A minibinder against a Thermosulfurimonas nucleotidyltransferase domain

The surface covered by this binder comprised the acidic end of a helix, the partly hydrophobic loop after it, and charged side chains from a neighboring loop and helix. It belonged to a nucleotidyltransferase domain-containing protein from Thermosulfurimonas. All structures here were computed, so every effect on binding is a prediction, not a measurement.

Target sequence: MAISPERKKRYMELVGEALSRAFPEADIVFFGSLVEGDFSERLSDIDVALYLGRPLEDREYGKLLKILEEEIPLLRRVEVVDLARVKDQEFLRYIIKRGHLWKGSSARLKSLIER

Starting binder: MTEKDHKLIRKIKAALRKEREKLLKEEPPDEELDKLKEASLKEAAKTIPNPEVFAIVAAFIKALYIQVKEDLQ

In silico complex, binder last:
Amino acid sequence: MAISPERKKRYMELVGEALSRAFPEADIVFFGSLVEGDFSERLSDIDVALYLGRPLEDREYGKLLKILEEEIPLLRRVEVVDLARVKDQEFLRYIIKRGHLWKGSSARLKSLIER
Amino acid sequence: MTEKDHKLIRKIKAALRKEREKLLKEEPPDEELDKLKEASLKEAAKTIPNPEVFAIVAAFIKALYIQVKEDLQ
Repeated sequence: MAISPERKKRYMELVGEALSRAFPEADIVFFGSLVEGDFSERLSDIDVALYLGRPLEDREYGKLLKILEEEIPLLRRVEVVDLARVKDQEFLRYIIKRGHLWKGSSARLKSLIER
Repeated sequence: MTEKDHKLIRKIKAALRKEREKLLKEEPPDEELDKLKEASLKEAAKTIPNPEVFAIVAAFIKALYIQVKEDLQ
């Protein structure tokens, strides 16, 4: 049931490179079924968390929507989480602990769940 | 690119997402998918005069058929 490594890499590159160009200082973490190995080729979204060290501003949300709707050549749904706005601590820990850090600082992300 | 161009790109991508859902249900063979892809590229070439817009739309059309073929396997 796992997505092939080649397809997983290609999806991460399509999404991650576009996000990285638009938000050069962002941490980018893939999570959910793409990473967990239960990805449904027909049904699964691509889940990705974006972290700038602060919440995204309205202008940055507009930029994000433009990238998702106009630039990424991928027809399946991509769901982007603003990590700074995640209130559910269990969900936040899940993303950071179980997610795949595609770009950014592991130390910065782990500080969000320091205890 | 103009605001009209951006709106056209978004509209086309939304339509291609709907087409993806339809194709995944119908499960056409690869030969039919290839024919649909070429027909879509030809129609885009006829109806989209701005080459920047065409390049983006063509990339989305190609991505649709690659991804549907993969998803049907």

The 73-residue binder laid its first and third helices across the target's Glu69 to Arg76 stretch, with Arg7, Glu41 and Arg42 to one side. Each design was made from, and compared with, the best binder so far, called the template.

1. We began with D71A. The binder's Asp71, in helix 3, formed salt bridges with the target's Arg7 and Arg76 and lay against Glu41. The variant was predicted to bind about as well as the template, which stayed in place. Alanine kept the Glu41 contact and gave up the bridges, suggesting that they offered little net benefit beside an acidic neighbor.

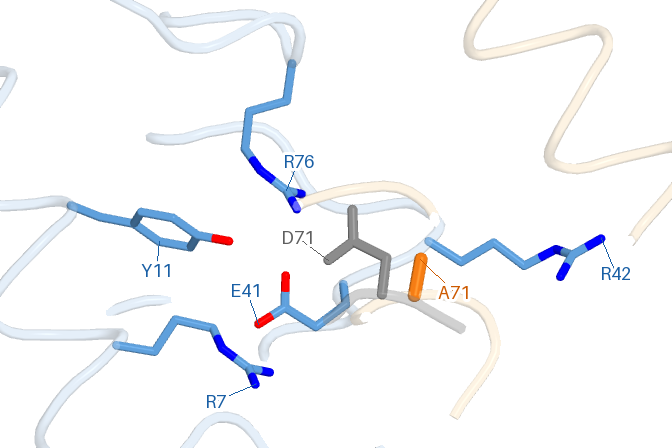
D71A near the target's Arg7, Glu41, Arg42 and Arg76, with the old side chain gray, the new one orange and target residues blue. The close-ups each come from a single predicted structure, whose polar contacts are dashed; the text counts only contacts that most of the models share.

2. Next came A59S with K62I, both in helix 3. Ala59 only grazed the target's Pro73, and Lys62 had no lasting contact. This binder was expected to bind more avidly, and it became the template. Neither new side chain added a contact, although the binder's Phe60 now reached the target's Glu71. The contacts hardly explained the gain, and neither change could be credited alone.

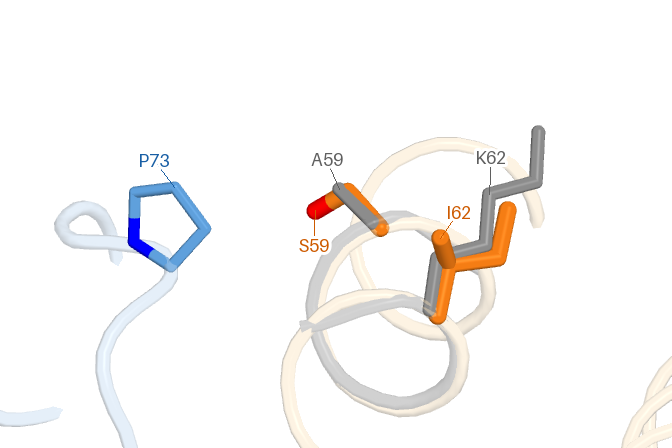
A59S and K62I, with the target's Pro73.

3. L24Q replaced a helix 1 leucine that brushed the target's Arg42. Predicted binding was severely impaired. Glutamine touched Arg42 just as lightly, but contacts shifted elsewhere, and the binder's Gln67 lost its hold on the target's Pro73 and Leu74. Perhaps a hydrophobic residue here helped keep the binder's helices in position.

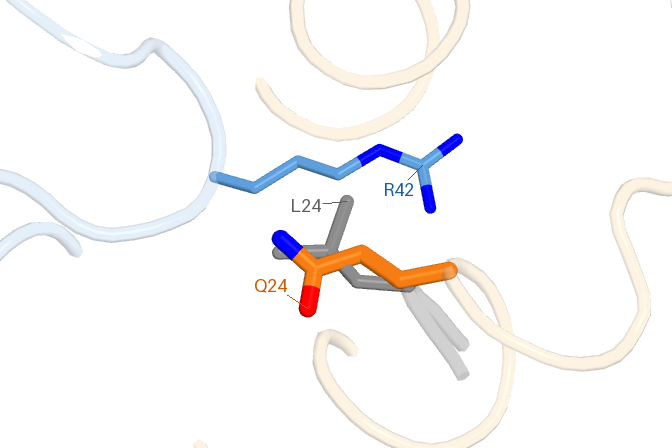
L24Q beside the target's Arg42.

4. F60Y was paired with D71E. The binder's Phe60 rested on the target's Glu70, Glu71 and Pro73, while Asp71 bridged to Arg7 and Arg76 close to Glu41. The predicted affinity trailed the template's by a wide margin, and no reliable binding arrangement emerged. An added hydroxyl or a longer acid might have fitted poorly, but their effects could not be separated.

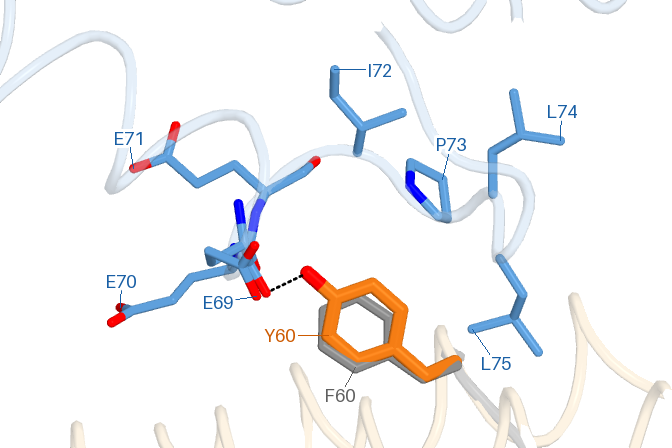
F60Y with the target's Glu69 to Leu75 stretch.

5. L16F enlarged a helix 1 side chain that leaned on the target's Leu75. The modeled complex was much less stable. Phenylalanine still met Leu75, while the binder's Phe60 lost the target's Glu71. The rigid ring was probably too bulky for a space that suited leucine, though the contacts showed little of this.

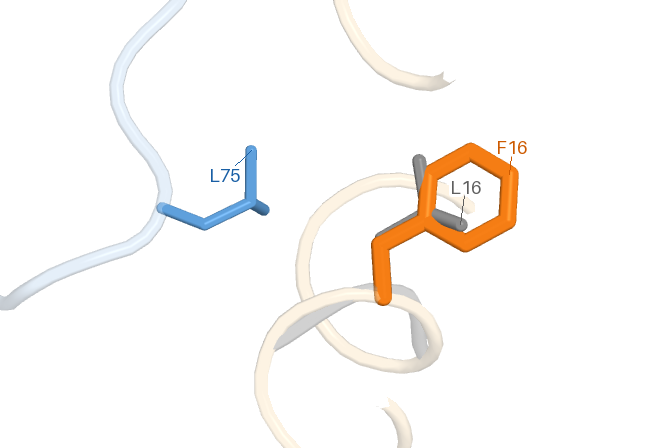
L16F against the target's Leu75.

6. R17Y altered a helix 1 arginine that paired with the target's Glu69 and lay along Leu75. The binder's predicted grip loosened. Tyrosine touched Leu75 and Arg76 and hydrogen-bonded to the Arg76 backbone, but the salt bridge from this position disappeared, as did several packing contacts nearby. Arginine probably fitted better because it offered both a charge for Glu69 and a hydrocarbon stem for Leu75.

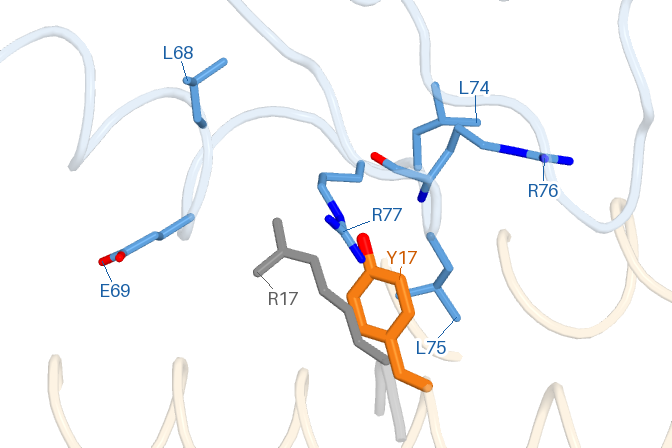
R17Y among the target's Glu69, Leu75, Arg76 and Arg77.

7. Q67E turned an amide in helix 3 into an acid. Gln67 hydrogen-bonded to the backbone of the target's Pro73 and Leu75 and touched Leu74. The variant was a stronger binder in the prediction and became the template. Glutamate lay against Leu74 and Leu75 and bonded to the backbone of Leu75 and Arg76, while the binder's Lys13 and Arg17 gained backbone bonds to the same loop. A carboxylate accepts hydrogen bonds well, which likely suited the loop's exposed NH groups.

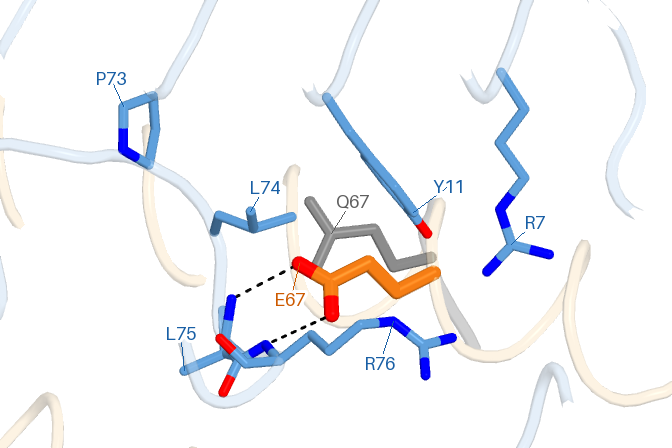
Q67E beside the target's Pro73, Leu74, Leu75 and Arg76.

8. K13H came together with E70A. The binder's Lys13 bonded to the backbone of the target's Leu68, Ile72 and Leu74 and touched Glu69 and Leu75. The binder's Glu70 formed salt bridges with the target's Arg7 and Arg10. This design was expected to bind far less avidly. Of those backbone bonds, histidine kept only the one to Leu74, and alanine touched Arg7 without any bridge. Either loss could have been costly, since lysine suits the free carbonyls at a helix end and glutamate suits arginines.

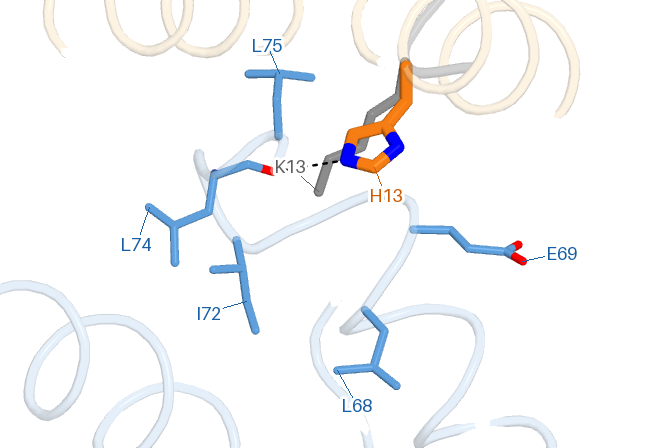
K13H with the target's Leu68, Glu69, Ile72 and Leu74.

9. D71A returned, now alongside the binder's Ser59, Ile62 and Glu67. Asp71 still bridged to the target's Arg7 and Arg76 and sat close to the like charge of Glu41. Predicted binding improved, and this design became the template. Alanine nestled against Glu41 and Arg42. With Glu67 now supplying negative charge near Arg76, relief from repulsion may have outweighed the lost bridges. A change that was neutral in one background could thus help in another.

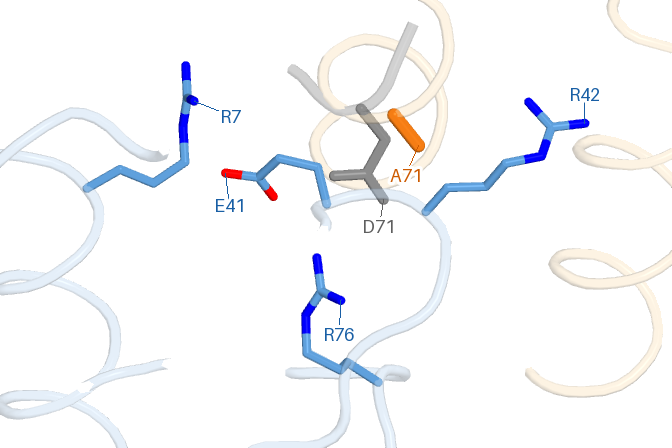
D71A with the target's Arg7, Glu41, Arg42 and Arg76.

10. A63E lengthened a helix 3 residue that made only glancing contact with the target's Pro73, Leu74 and Leu75. The computed affinity fell short of the template's. Glutamate did reach the target's Arg7 and Arg10 for salt bridges, and it pressed on Pro73 and Leu74. Crowding the loop, or shielding a charge from water, may have cost more than the bridges returned.

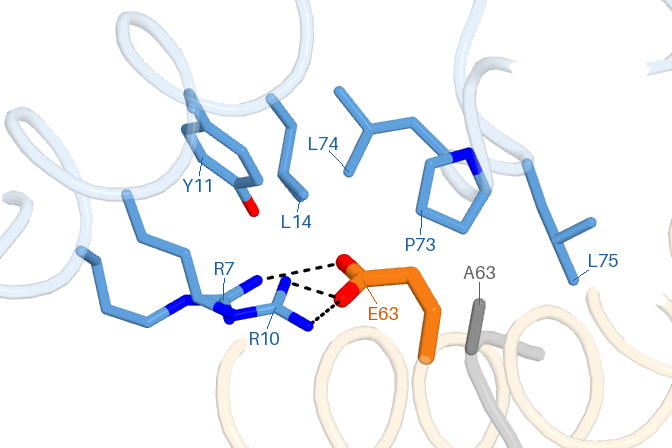
A63E near the target's Arg7, Arg10, Pro73 and Leu74.

11. A63V put a branched hydrophobic group in place of that same alanine, at the fringe of the target's Pro73 to Leu75. The complex was predicted to be less stable. Valine also pressed on Pro73 and Leu74. Since charged and nonpolar replacements both lost ground, size was the likeliest shared problem, though valine also favors helices less than alanine does.

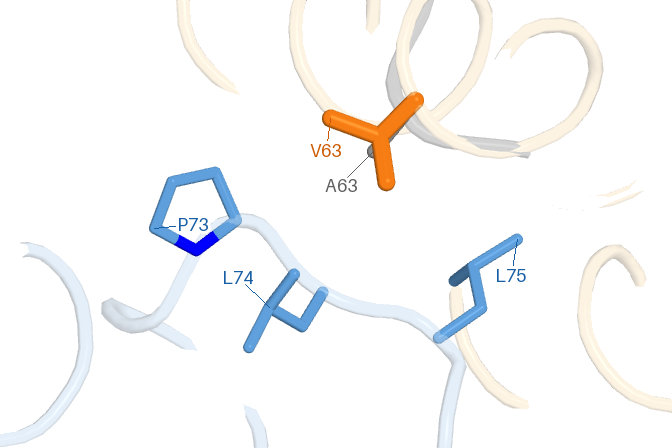
A63V with the target's Pro73, Leu74 and Leu75.

12. L24M was combined with E67K. By now the backbone of the binder's Leu24 hydrogen-bonded to the target's Arg42, while Glu67 lay against Leu75 and Arg76 and bonded to their backbone. The modeled grip loosened sharply, and the binder could not be placed with confidence. Lysine cannot accept those bonds and would bring positive charge toward Arg76, making it a plausible cause, but the methionine was never tested alone.

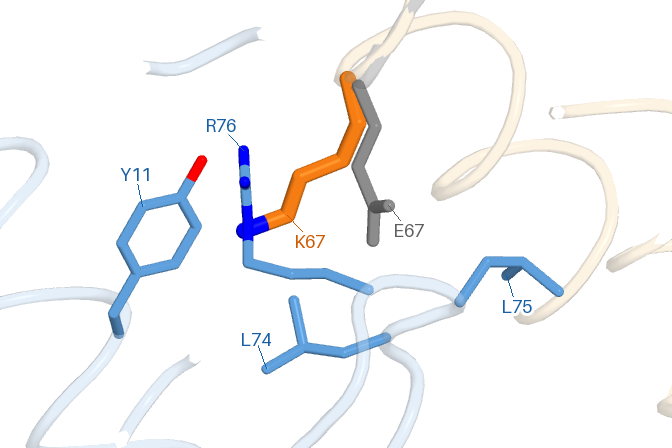
E67K overlaid on the template's pose, with the target's Tyr11, Leu74, Leu75 and Arg76.

13. L24I exchanged the leucine whose backbone bonded to the target's Arg42 for its isomer. The variant was essentially no different in predicted binding, so the template was retained. Isoleucine kept the bond and added side-chain contact with Arg42, while the binder's Ala71 slipped off Glu41. Set beside the glutamine result, this suggested that hydrophobic character mattered more here than exact shape.

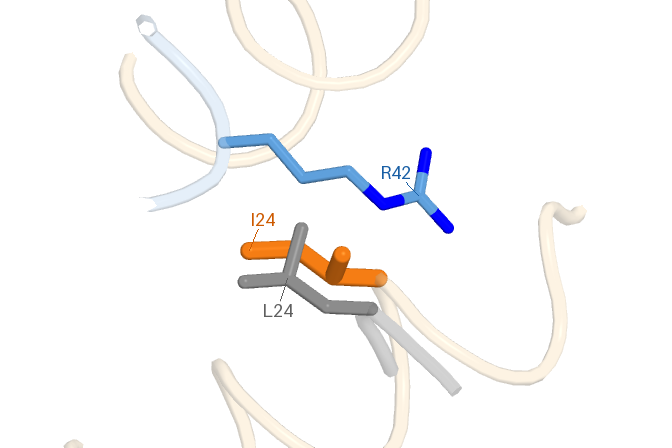
L24I beside the target's Arg42.

14. E67S shortened the binder residue that engaged the target's Leu75 and Arg76 through packing and backbone bonds. This design was expected to bind much less avidly. Serine scarcely reached Arg76, those bonds vanished, and the binder's Arg20 came away from Leu75. A hydroxyl can accept hydrogen bonds, but this one was apparently too far from the loop.

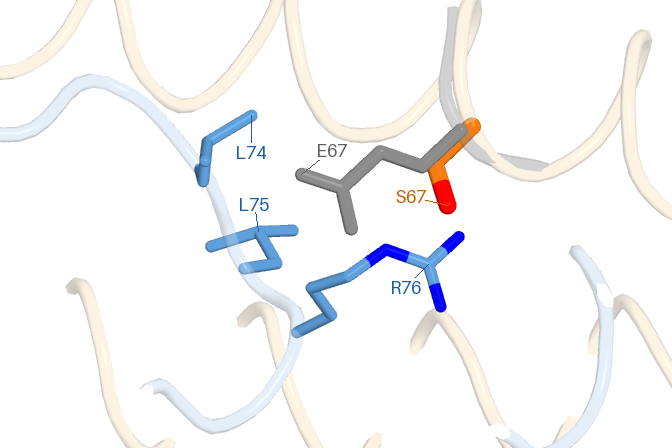
E67S with the target's Leu74, Leu75 and Arg76.

15. R20W replaced a helix 1 arginine that lay on the target's Leu75 and Arg76, despite sharing the latter's charge. Binding was predicted to be badly impaired, with no dependable model of the complex. Any relief from repulsion was perhaps overwhelmed by fitting a broad, stiff ring where a flexible chain had been.

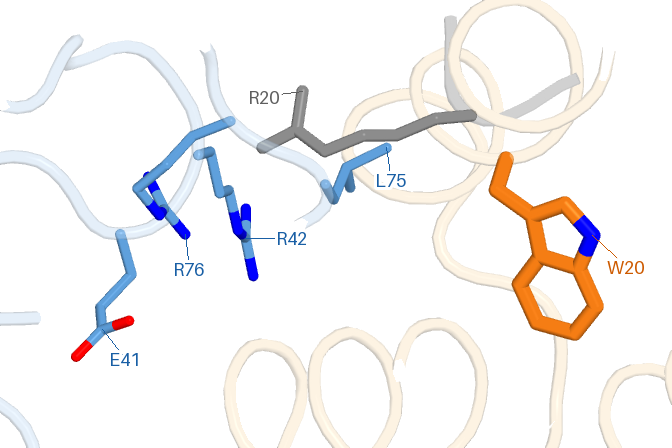
R20W near the target's Glu41, Arg42, Leu75 and Arg76.

16. K13N was joined by L64Q. The binder's Lys13 bonded to the backbone of the target's Leu68, Ile72 and Leu74 and touched Glu69, while Leu64, in helix 3, rested on Leu75. The predicted affinity lay far below the template's, and no convincing pose was found. Asparagine lacked lysine's reach and charge, and glutamine made a hydrophobic contact polar, so either or both could have been responsible.

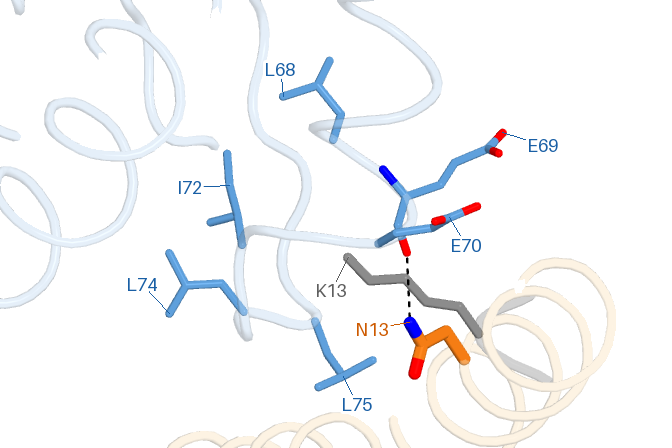
K13N with the target's Leu68, Glu69, Ile72 and Leu74.

17. E67M substituted a nonpolar chain of similar length for the glutamate that touched and bonded to the target's Leu75 and Arg76. The computed complex was far less stable, and the binder's placement became uncertain. Together with the serine result, this implied that the position needed both reach and a good hydrogen-bond acceptor.

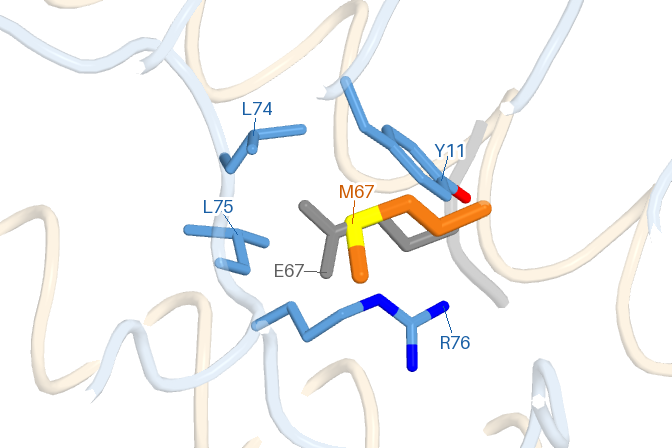
E67M with the target's Tyr11, Leu74, Leu75 and Arg76.

The best binder overall was design 9, carrying A59S, K62I, Q67E and D71A. It had a confidently modeled interface and was predicted to bind far better than the starting sequence.

Final binder: MTEKDHKLIRKIKAALRKEREKLLKEEPPDEELDKLKEASLKEAAKTIPNPEVFAIVASFIIALYIEVKEALQ

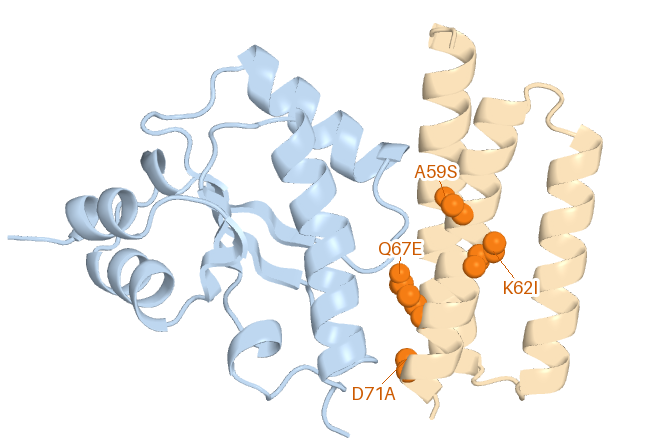
The final complex, with the target pale blue, the binder pale orange and the side chains that differ from the start as orange spheres.

So what did this target want? The predictions favored a binder that bonded to the backbone of its Leu68 to Arg76 stretch while surrounding Leu75. Binder position 67 did best with glutamate, a long acceptor. Lys13 supplied donors, and Arg17 combined backbone bonding with a bridge to the target's Glu69. The binder's Leu16, Leu64 and flexible Arg20 enclosed Leu75, and Phe60 covered Pro73. Lys13, Phe60, Leu64 and the binder's Glu70 were changed only in pairs, so their individual importance remained inferred. The binder's His6, Ile9 and Arg10, which met the target's Glu70, and Glu27, which paired with Arg42, went untested.

Around that core, the predictions favored leucine or isoleucine at binder position 24, alanine at 63 and, with Glu67 present, alanine at 71. Ser59 and Ile62 helped as a pair, for unclear reasons. The models argued against aromatic rings at 16, 17 and 20, glutamine at 24, larger residues at 63, and short or nonpolar ones at 67. Extra salt bridges were no guarantee of tighter predicted binding, and a close fit to the loop appeared to count for more.